Side-chain requirements of a nanobody modelled against a bacterial tyrosine kinase

The target is a bacterial non-specific protein-tyrosine kinase, or possibly one domain of it. The site considered here is a largely hydrophobic surface where a loop runs into a strand, flanked by helices.

The target has the sequence: MKNTSQDFKGIIKNAKLEGWVSPVYDESRPVRINLEEAAGNRCVGITGLVQEVEHYKILRNHIMLVSEKRNMNTIMITSALPGEGKTVTAINLAFTFAKEFNHTVLLVDCDFYQQKIHKLLGYESEVGLGDAFKGDRSLKDIIVWPGVEKLTIISGGRTIPNSAELLGSPHMQELVSGMKARYPERFVLFDLPPVLTSADAIAFAPWVDAVLMVVQAGKTPFQDIKRALEVIPQEKFIGFVLNQHTVKRKPYYGI

The starting binder, a nanobody of 123 residues, has the sequence: ELQLVESGGGLVQAGGSLTVSCAASGFTISAYVMGWSRQAPGKERELVAMITILGNAVVADTVEGRFTISRDNAKNTLYLQMNSLKPEDTAMYYCVALNGPRLGGSGSKEDYWGQGTQVTVSG

Backbone model:
């Protein structure tokens, strides 16, 4: 292996990635992110060109420290109320986690009504988690590779009525267990609807290791934050993401 | 034995600043969501600040821009920095572990409270 000498550039690449090898993506359907549209939607973690990316890197490092102490690799991302920027936050965290040398990331869209992740990234997706739940597709069939090393995504597919019952079901637990068991170095980030306007996040919370709540700094009422925390399993709640940027576009969601 | 012990309260002039602290023993504050609650005479308790396991903080609207919550994990101590104090901030200030630790037993968790420290703001 070492010193194969067939490709000097291959040797240099391996040295740059010392200590960890990226997964093979040949079984995941490639998609192409629309970089201009993603940037317009404040999905800034892709380019790394703005001050905001540094704040996500700091948050990532804190989450990884807590994760190591608690041996956790599945994180639900939610908010108290709509319009807090949770989906953009989930996307930016996933991209920032993917830049970490020793970890891979799977980003999963669990908002069965909106499926905003692929839309905000500007690619088309006709399959998602709901299709795997219904038995029409395997997890392997619904995972896409967006051309970003160490990142894969599940987003798209059908609208699911009774989403809370689906998300809280034993079958969903099996799907999540399959996601978290594949690689110990993998983080799985789940984007869920707001806690106070949907039963979905509460129903899903038992299946994840940790819960992260996005809060719009200076705007989310403190009482609504406390109300949301009262219904989430407290042993799983690890903290907030304080979203301070001005919203240029209304978040796309289906209240 | 679990304890939360507040200190640093006192009399301060309006517009002044004060820091109160809360020393914890018997459990690690960084494992819980910690907060400060206050009770003014004749009023109900009001949660005014909290800090999470990740170290993010949020404060109530009534104290935003004036109060800052922080912690020192090495000292197992929680702080509340209060600036631009107003007579309306006069209250007993309590350290609280939200959904806090329990010795033995099972079932639902409750907030765990300290005994409080008095802050009095004179006009």
């Amino acid at each position: 292996m070492k010193n194969t000498s067939q490709d000097f550039k291959g040797i240099i690449k391996n040295a740059k990635l010392e200590g960890w090898v990226s997964p093979v993506y040949d079984e995941s359907r490639p998609v192409r992110i629309n970089l201009e549209e993603a940037a317009g939607n404040r999905c800034v973690g892709i380019t790394g060109l703005v001050q905001e990316v540094e704040h996500y890197k700091i948050l990532r490092n804190h989450i990884m420290l807590v994760s190591e102490k608690r041996n956790m690799n599945t994180i639900m991302i939610t908010s108290a109320l709509p319009g807090e920027g949770k989906t953009v936050t989930a996307i930016n965290l996933a991209f920032t986690f993917a830049k970490e040398f020793n970890h891979t990331v799977l980003l999963v869209d669990c908002d069965f009504y909106q499926q905003k992740i692929h839309k905000l990234l500007g690619y088309e997706s006709e399959v998602g988690l709901g299709d795997a739940f219904k038995g029409d597709r395997s997890l392997k069939d619904i995972i896409v590779w967006p051309g970003v090393e160490k990142l894969t995504i599940i987003s798209g597919g059908r609208t699911i009525p009774n989403s809370a019952e689906l998300l809280g079901s034993p079958h969903m637990q099996e799907l999540v267990s399959g996601m978290k068991a594949r690689y110990p170095e993998r983080f799985v980030l789940f984007d869920l609807p707001p806690v106070l306007t949907s039963a979905d996040a509460i129903a899903f919370a038992p299946w994840v290791d940790a819960v992260l709540m996005v809060v719009q700094a200076g705007k989310t009422p403190f009482q609504d934050i406390k109300r949301a925390l009262e219904v989430i399993p407290q042993e799983k709640f690890i903290g907030f993401v304080l979203n301070q940027h001005t919203v240029k576009r209304k978040p796309y969601y289906g209240i | 034995e679990l304890q939360l012990v507040e200190s640093g309260g006192g009399l301060v002039q309006a517009g002044g600043s004060l820091t109160v602290s809360c020393a914890a023993s018997g459990f690690t504050i960084s494992a819980y969501v910690m907060g400060w609650s206050r009770q003014a005479p004749g009023k109900e308790r009001e949660l005014v600040a909290m800090i999470t396991i990740l170290g993010n903080a949020v404060v109530a609207d009534t104290v935003e821009g004036r109060f800052t919550i922080s912690r020192d994990n090495a000292k197992n101590t929680l702080y509340l920095q209060m600036n631009s104090l107003k007579p309306e901030d006069t209250a007993m200030y309590y350290c609280v572990a939200l959904n806090g630790p329990r010795l033995g037993g099972s079932g639902s968790k409750e907030d765990y409270w300290g005994q409080g420290t008095q802050v009095t703001v004179s006009g």

All structures and binding outcomes described here are computed predictions, not measurements. Residues are numbered sequentially along each chain, rather than by an antibody scheme.

In the starting design, CDR2 supplies most of the interface. Its Ile53 and Leu54 form main-chain hydrogen bonds with target Ile238 and between them cover the target's helical residues His62, Ile63 and Val66. Binder Thr52 and Asn56 lie along the target segment from Phe237 to Phe240, while binder Leu47, Met50, Val58 and Ala60 gather around target Phe222. Val33 of CDR1 meets target Phe237, and Asn99 of CDR3 meets target Gln234.

If Leu54→Phe is introduced in CDR2, the starting design is predicted to remain the better binder. The leucine fits against target His62, Ile63, Ile238 and Gly239, whereas the mutant cannot be placed with confidence. Phenylalanine is also hydrophobic, so the likely difficulty is fitting a broad, rigid ring between helix and strand.

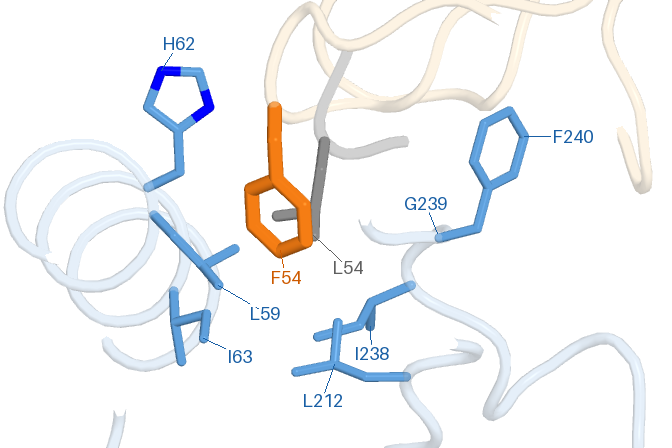
Binder Leu54→Phe is shown with the old side chain in gray, the new one in orange, and target residues including His62, Ile63 and Ile238 in blue. In every panel, a dashed line is a polar contact in that particular model; the text goes by what most predictions agree on, which may be fewer bonds.

Per the model, Asn56→Ser in CDR2 probably enhances recognition of the target. Both residues rest against target Phe240 and form a hydrogen bond to its backbone, so the contacts alone do not explain the gain. The shorter serine may make that bond with less crowding beside the strand. This mutant becomes the best design so far.

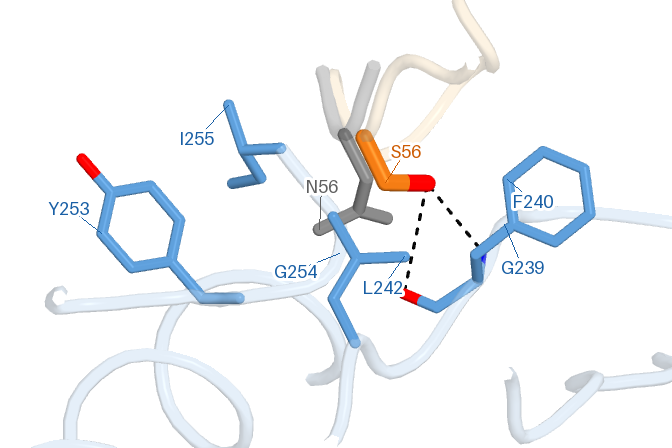
Binder Asn56→Ser is shown beside target Gly239, Phe240 and Leu242.

According to the structural model, Leu54→Val greatly decreases binding. In the best design so far, the leucine reaches target Val66 as well as its earlier partners, but with valine no reliable complex emerges. Valine is shorter and branches next to the backbone, and presumably fills this space less well. Leucine is retained.

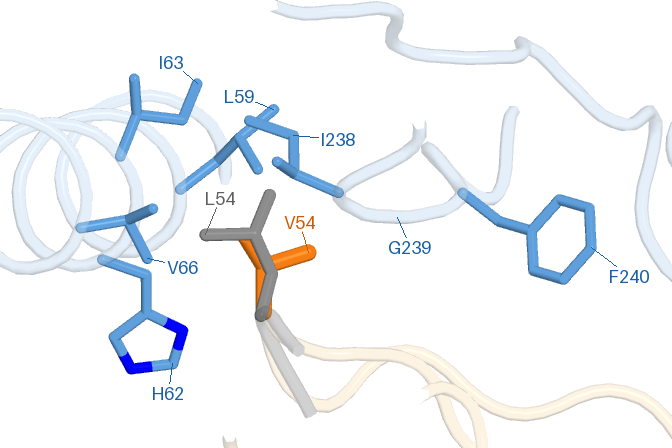
Binder Leu54→Val is shown among target His62, Ile63, Val66 and Ile238.

If Leu98→Thr is made in CDR3, the best design so far is expected to remain much the better binder. Leu98 only grazes target Gln234, yet the mutant's position on the target is uncertain. So slight a contact cannot account for the loss. The leucine may instead support the shape of CDR3 in a way that the smaller, more polar threonine cannot.

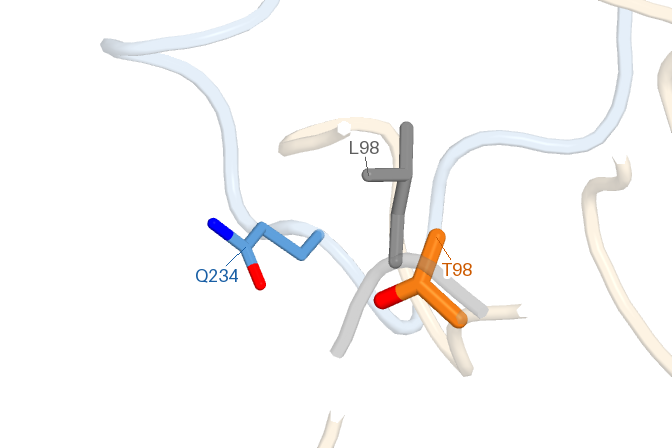
Binder Leu98→Thr is shown near target Gln234.

Per the model, Asp111→Gln in CDR3 probably leaves recognition intact. Neither residue makes a lasting contact with the target, which suggests that the negative charge here matters little to the interface. The mutation is not carried forward.

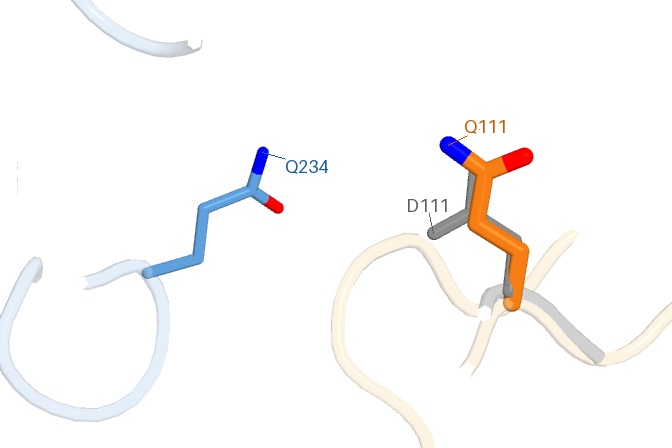
Binder Asp111→Gln is shown with target Gln234.

According to the structural model, Val59→Phe in CDR2 decreases binding. Both side chains only brush target Phe222, and although binder Asn99 gains a contact with target Glu235, nothing at the interface explains the decline. The larger ring might disturb the neighbouring binder residues Val58 and Ala60, which do lie against that phenylalanine. Valine stays.

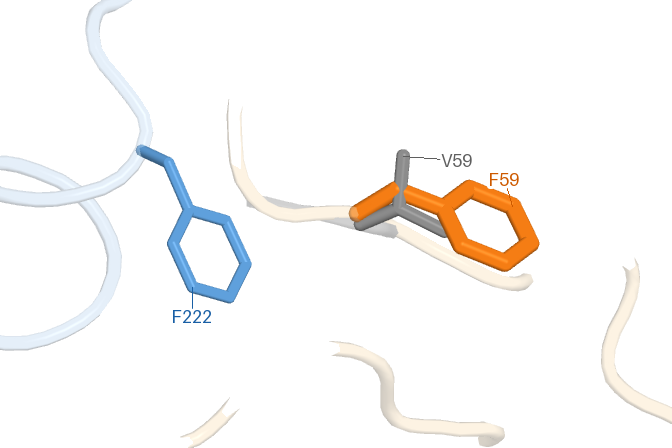
Binder Val59→Phe is shown near target Phe222.

With Leu54→Ser, the mutant is predicted to bind far less well than the best design so far. The leucine's hydrophobic contacts extend from the target helix bearing His62, Ile63 and Val66 across to Ile238 and Gly239, and the serine mutant finds no dependable placement. A small polar side chain probably leaves much of this surface uncovered, so the leucine is again kept.

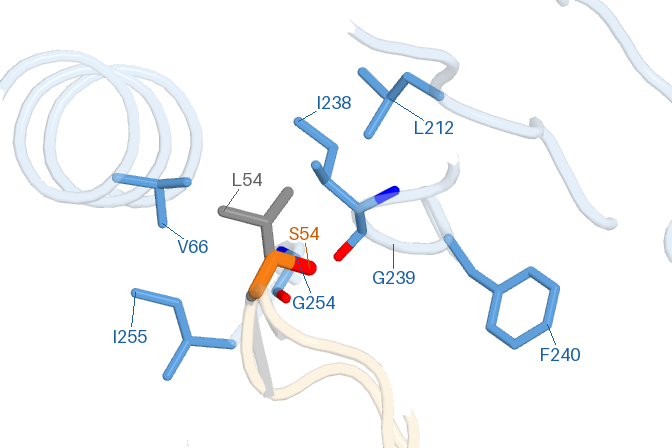
Binder Leu54→Ser is shown with the mutant laid onto the earlier design's pose, near target Val66, Ile238 and Gly239.

Per the model, Thr52→Ala in CDR2 probably improves recognition. Alanine keeps the threonine's contacts with target Phe237, Gly239 and Phe240, although binder Met50 loses its contact with the last of these. Because glycine has no side chain, the binder can approach the target's backbone closely here, and a lone methyl group plausibly fits better than branched threonine. Ala52 joins Ser56 in the best design so far.

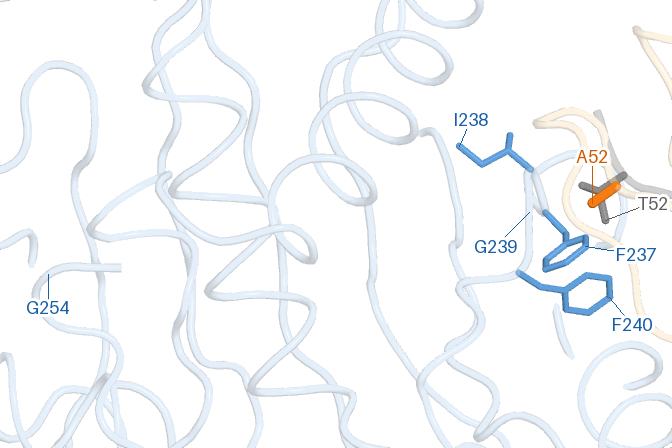
Binder Thr52→Ala is shown against target Phe237, Gly239 and Phe240.

According to the structural model, Leu54→Val, now made alongside Ala52, decreases binding. This time the complex can be interpreted: valine keeps the main-chain hydrogen bond to target Ile238 and touches target His62, Val66 and Ile238, but no longer reaches Ile63 or Gly239. Elsewhere, binder Met50 gains contacts with target Ile225 and Phe240, and binder Val58 loses target Ile225. Binder Ser56 exchanges its packing and original hydrogen bond at target Phe240 for a bond between the two main chains. These adjustments apparently fail to compensate for the shorter side chain, and the mutation is set aside.

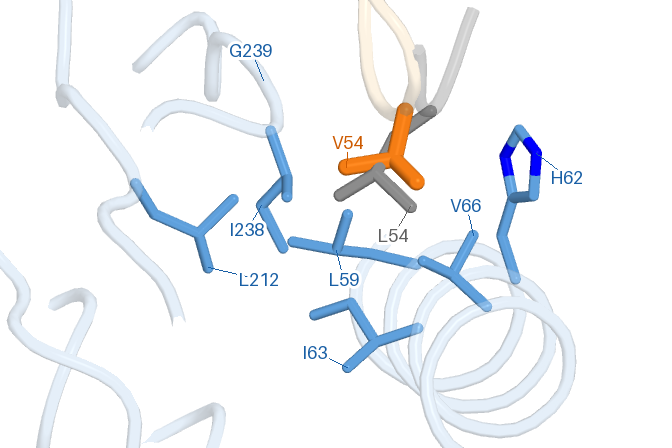
Binder Leu54→Val is shown with target His62, Ile63, Val66, Ile238 and Gly239.

If Met50→Trp is introduced in CDR2, the best design so far is predicted to be the better binder by a wide margin. Methionine lies against target Phe222 and Leu229, whereas the tryptophan mutant has no well-defined binding arrangement. A slender, flexible chain can adapt to these helical residues, and the bulky indole probably cannot.

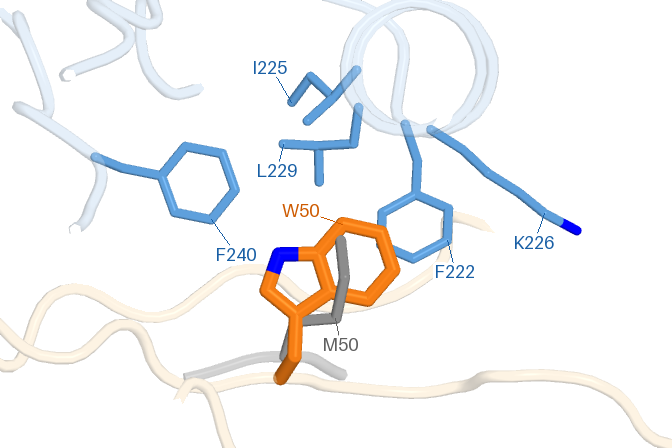
Binder Met50→Trp is shown among target Phe222, Ile225, Leu229 and Phe240.

Per the model, Ala31→Asp in CDR1 probably enhances recognition. Alanine offers only a backbone hydrogen bond to target Arg70. Aspartate preserves this bond and adds salt bridges to target Lys69 and Arg70. Pairing a carboxylate with these adjacent positive charges, beside the hydrophobic patch, is the likely source of the gain. Asp31 is carried forward with Ala52 and Ser56.

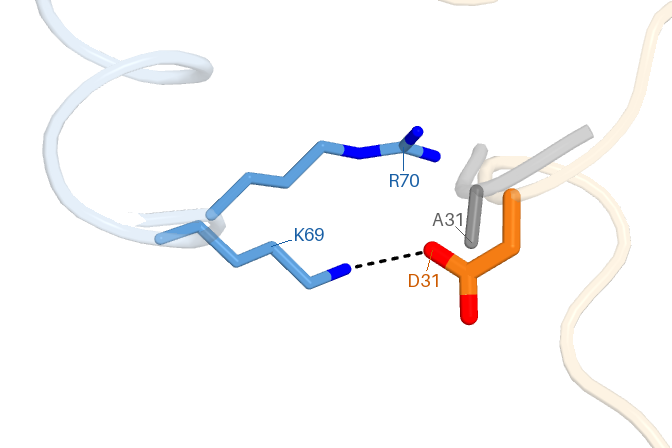
Binder Ala31→Asp is shown beside target Lys69 and Arg70.

According to the structural model, Val59→Tyr sharply decreases binding. The valine's marginal contact with target Phe222 disappears, and binder Asp31 loses both its salt bridge to target Lys69 and its backbone hydrogen bond to target Arg70. These changes in another loop suggest that an aromatic residue here acts indirectly, perhaps by altering how the nanobody sits, which would also fit the phenylalanine result. Valine is retained.

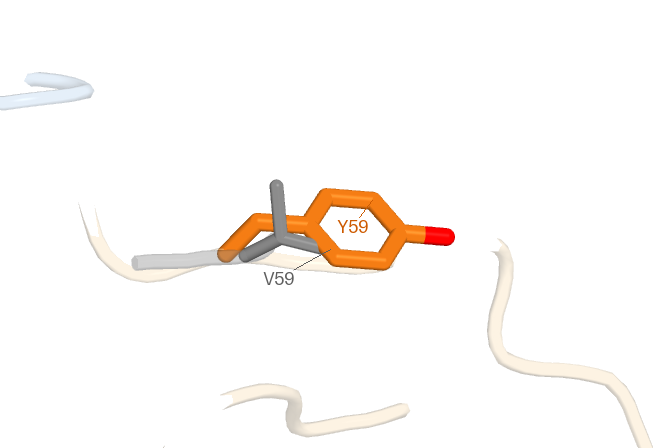
Binder Val59→Tyr is shown with the old binder laid onto the new pose, and no target residue is close enough to be drawn.

If Ala52→Ser is made, the mutant is expected to match the best design so far as a binder. Serine still lies against target Gly239 and Phe240 but gives up the contact with target Phe237. Since a hydroxyl is tolerated, threonine's earlier disadvantage more probably reflects its branched bulk than its polarity. Alanine remains in place.

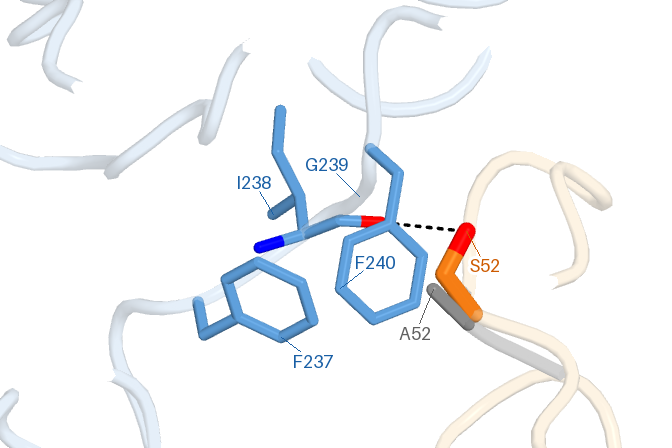
Binder Ala52→Ser is shown along target residues Phe237 to Phe240.

Per the model, Ile53→Val in CDR2 probably leaves recognition unchanged. Valine preserves the contacts with target Val66, Arg70 and Ile238, including the main-chain hydrogen bond to the last, while binder Met50 regains target Phe240. Both residues are hydrophobic and branch next to the backbone, and isoleucine's extra carbon appears dispensable. With no gain, the design keeps Ile53.

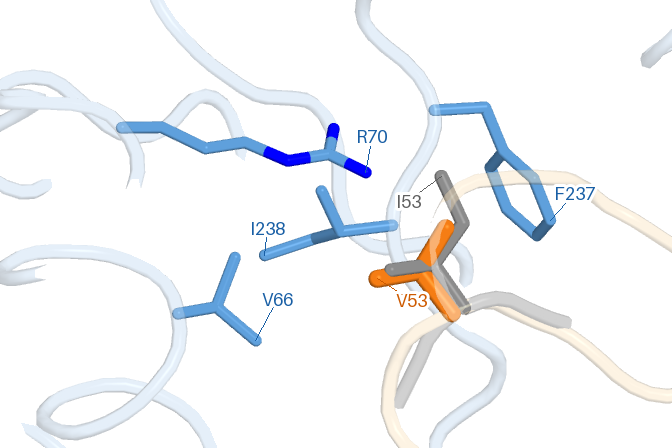
Binder Ile53→Val is shown with target Val66, Arg70 and Ile238.

According to the structural model, Asn99→Gly in CDR3 leaves binding essentially unaffected. Asparagine rests against target Gln234, whereas glycine forms a backbone hydrogen bond to it. One interaction may offset the other, or neither may contribute much. The mutation is not adopted.

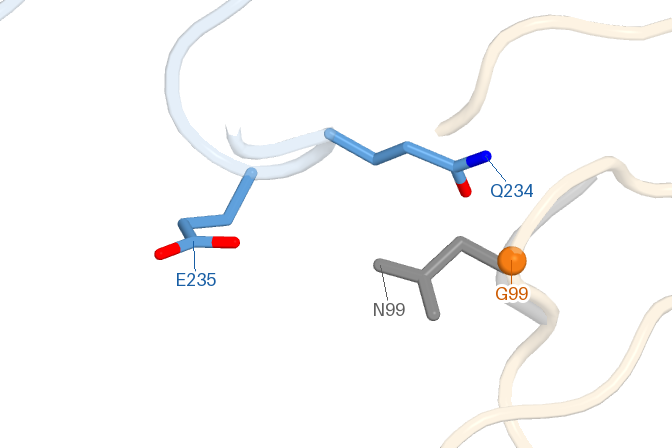
Binder Asn99→Gly is shown near target Gln234 and Glu235.

The best design overall combines Ala31→Asp, Thr52→Ala and Asn56→Ser. It is predicted to bind far better than the starting design, and its interface is modelled with confidence.

Its sequence is: ELQLVESGGGLVQAGGSLTVSCAASGFTISDYVMGWSRQAPGKERELVAMIAILGSAVVADTVEGRFTISRDNAKNTLYLQMNSLKPEDTAMYYCVALNGPRLGGSGSKEDYWGQGTQVTVSG

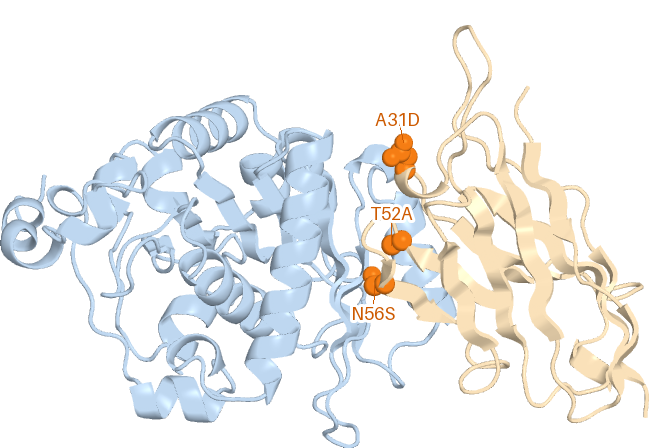
The whole final complex is shown with the target in pale blue, the binder in pale orange, and the side chains of binder Asp31, Ala52 and Ser56 as orange spheres.

Taken together, the predictions favor a binder whose CDR2 pairs its backbone with target Ile238 and surrounds that pairing with closely fitting side chains. Binder position 54 does best with leucine, which spans helix and strand, while position 53 accepts isoleucine or valine. Small residues suit the surface at target Gly239 and Phe240, namely alanine or serine at binder position 52 and a hydrogen-bonding serine at 56. The flexible binder Met50, with Leu47, Val58 and Ala60, covers target Phe222, and aspartate at binder position 31 complements target Lys69 and Arg70.

The predictions disfavor valine, serine or phenylalanine at binder position 54, tryptophan at 50, aromatic rings at 59 and threonine at 98. Binder positions 99 and 111 tolerate the mutations tried, but positions 59 and 98 show that a residue with little direct contact is not necessarily free to change.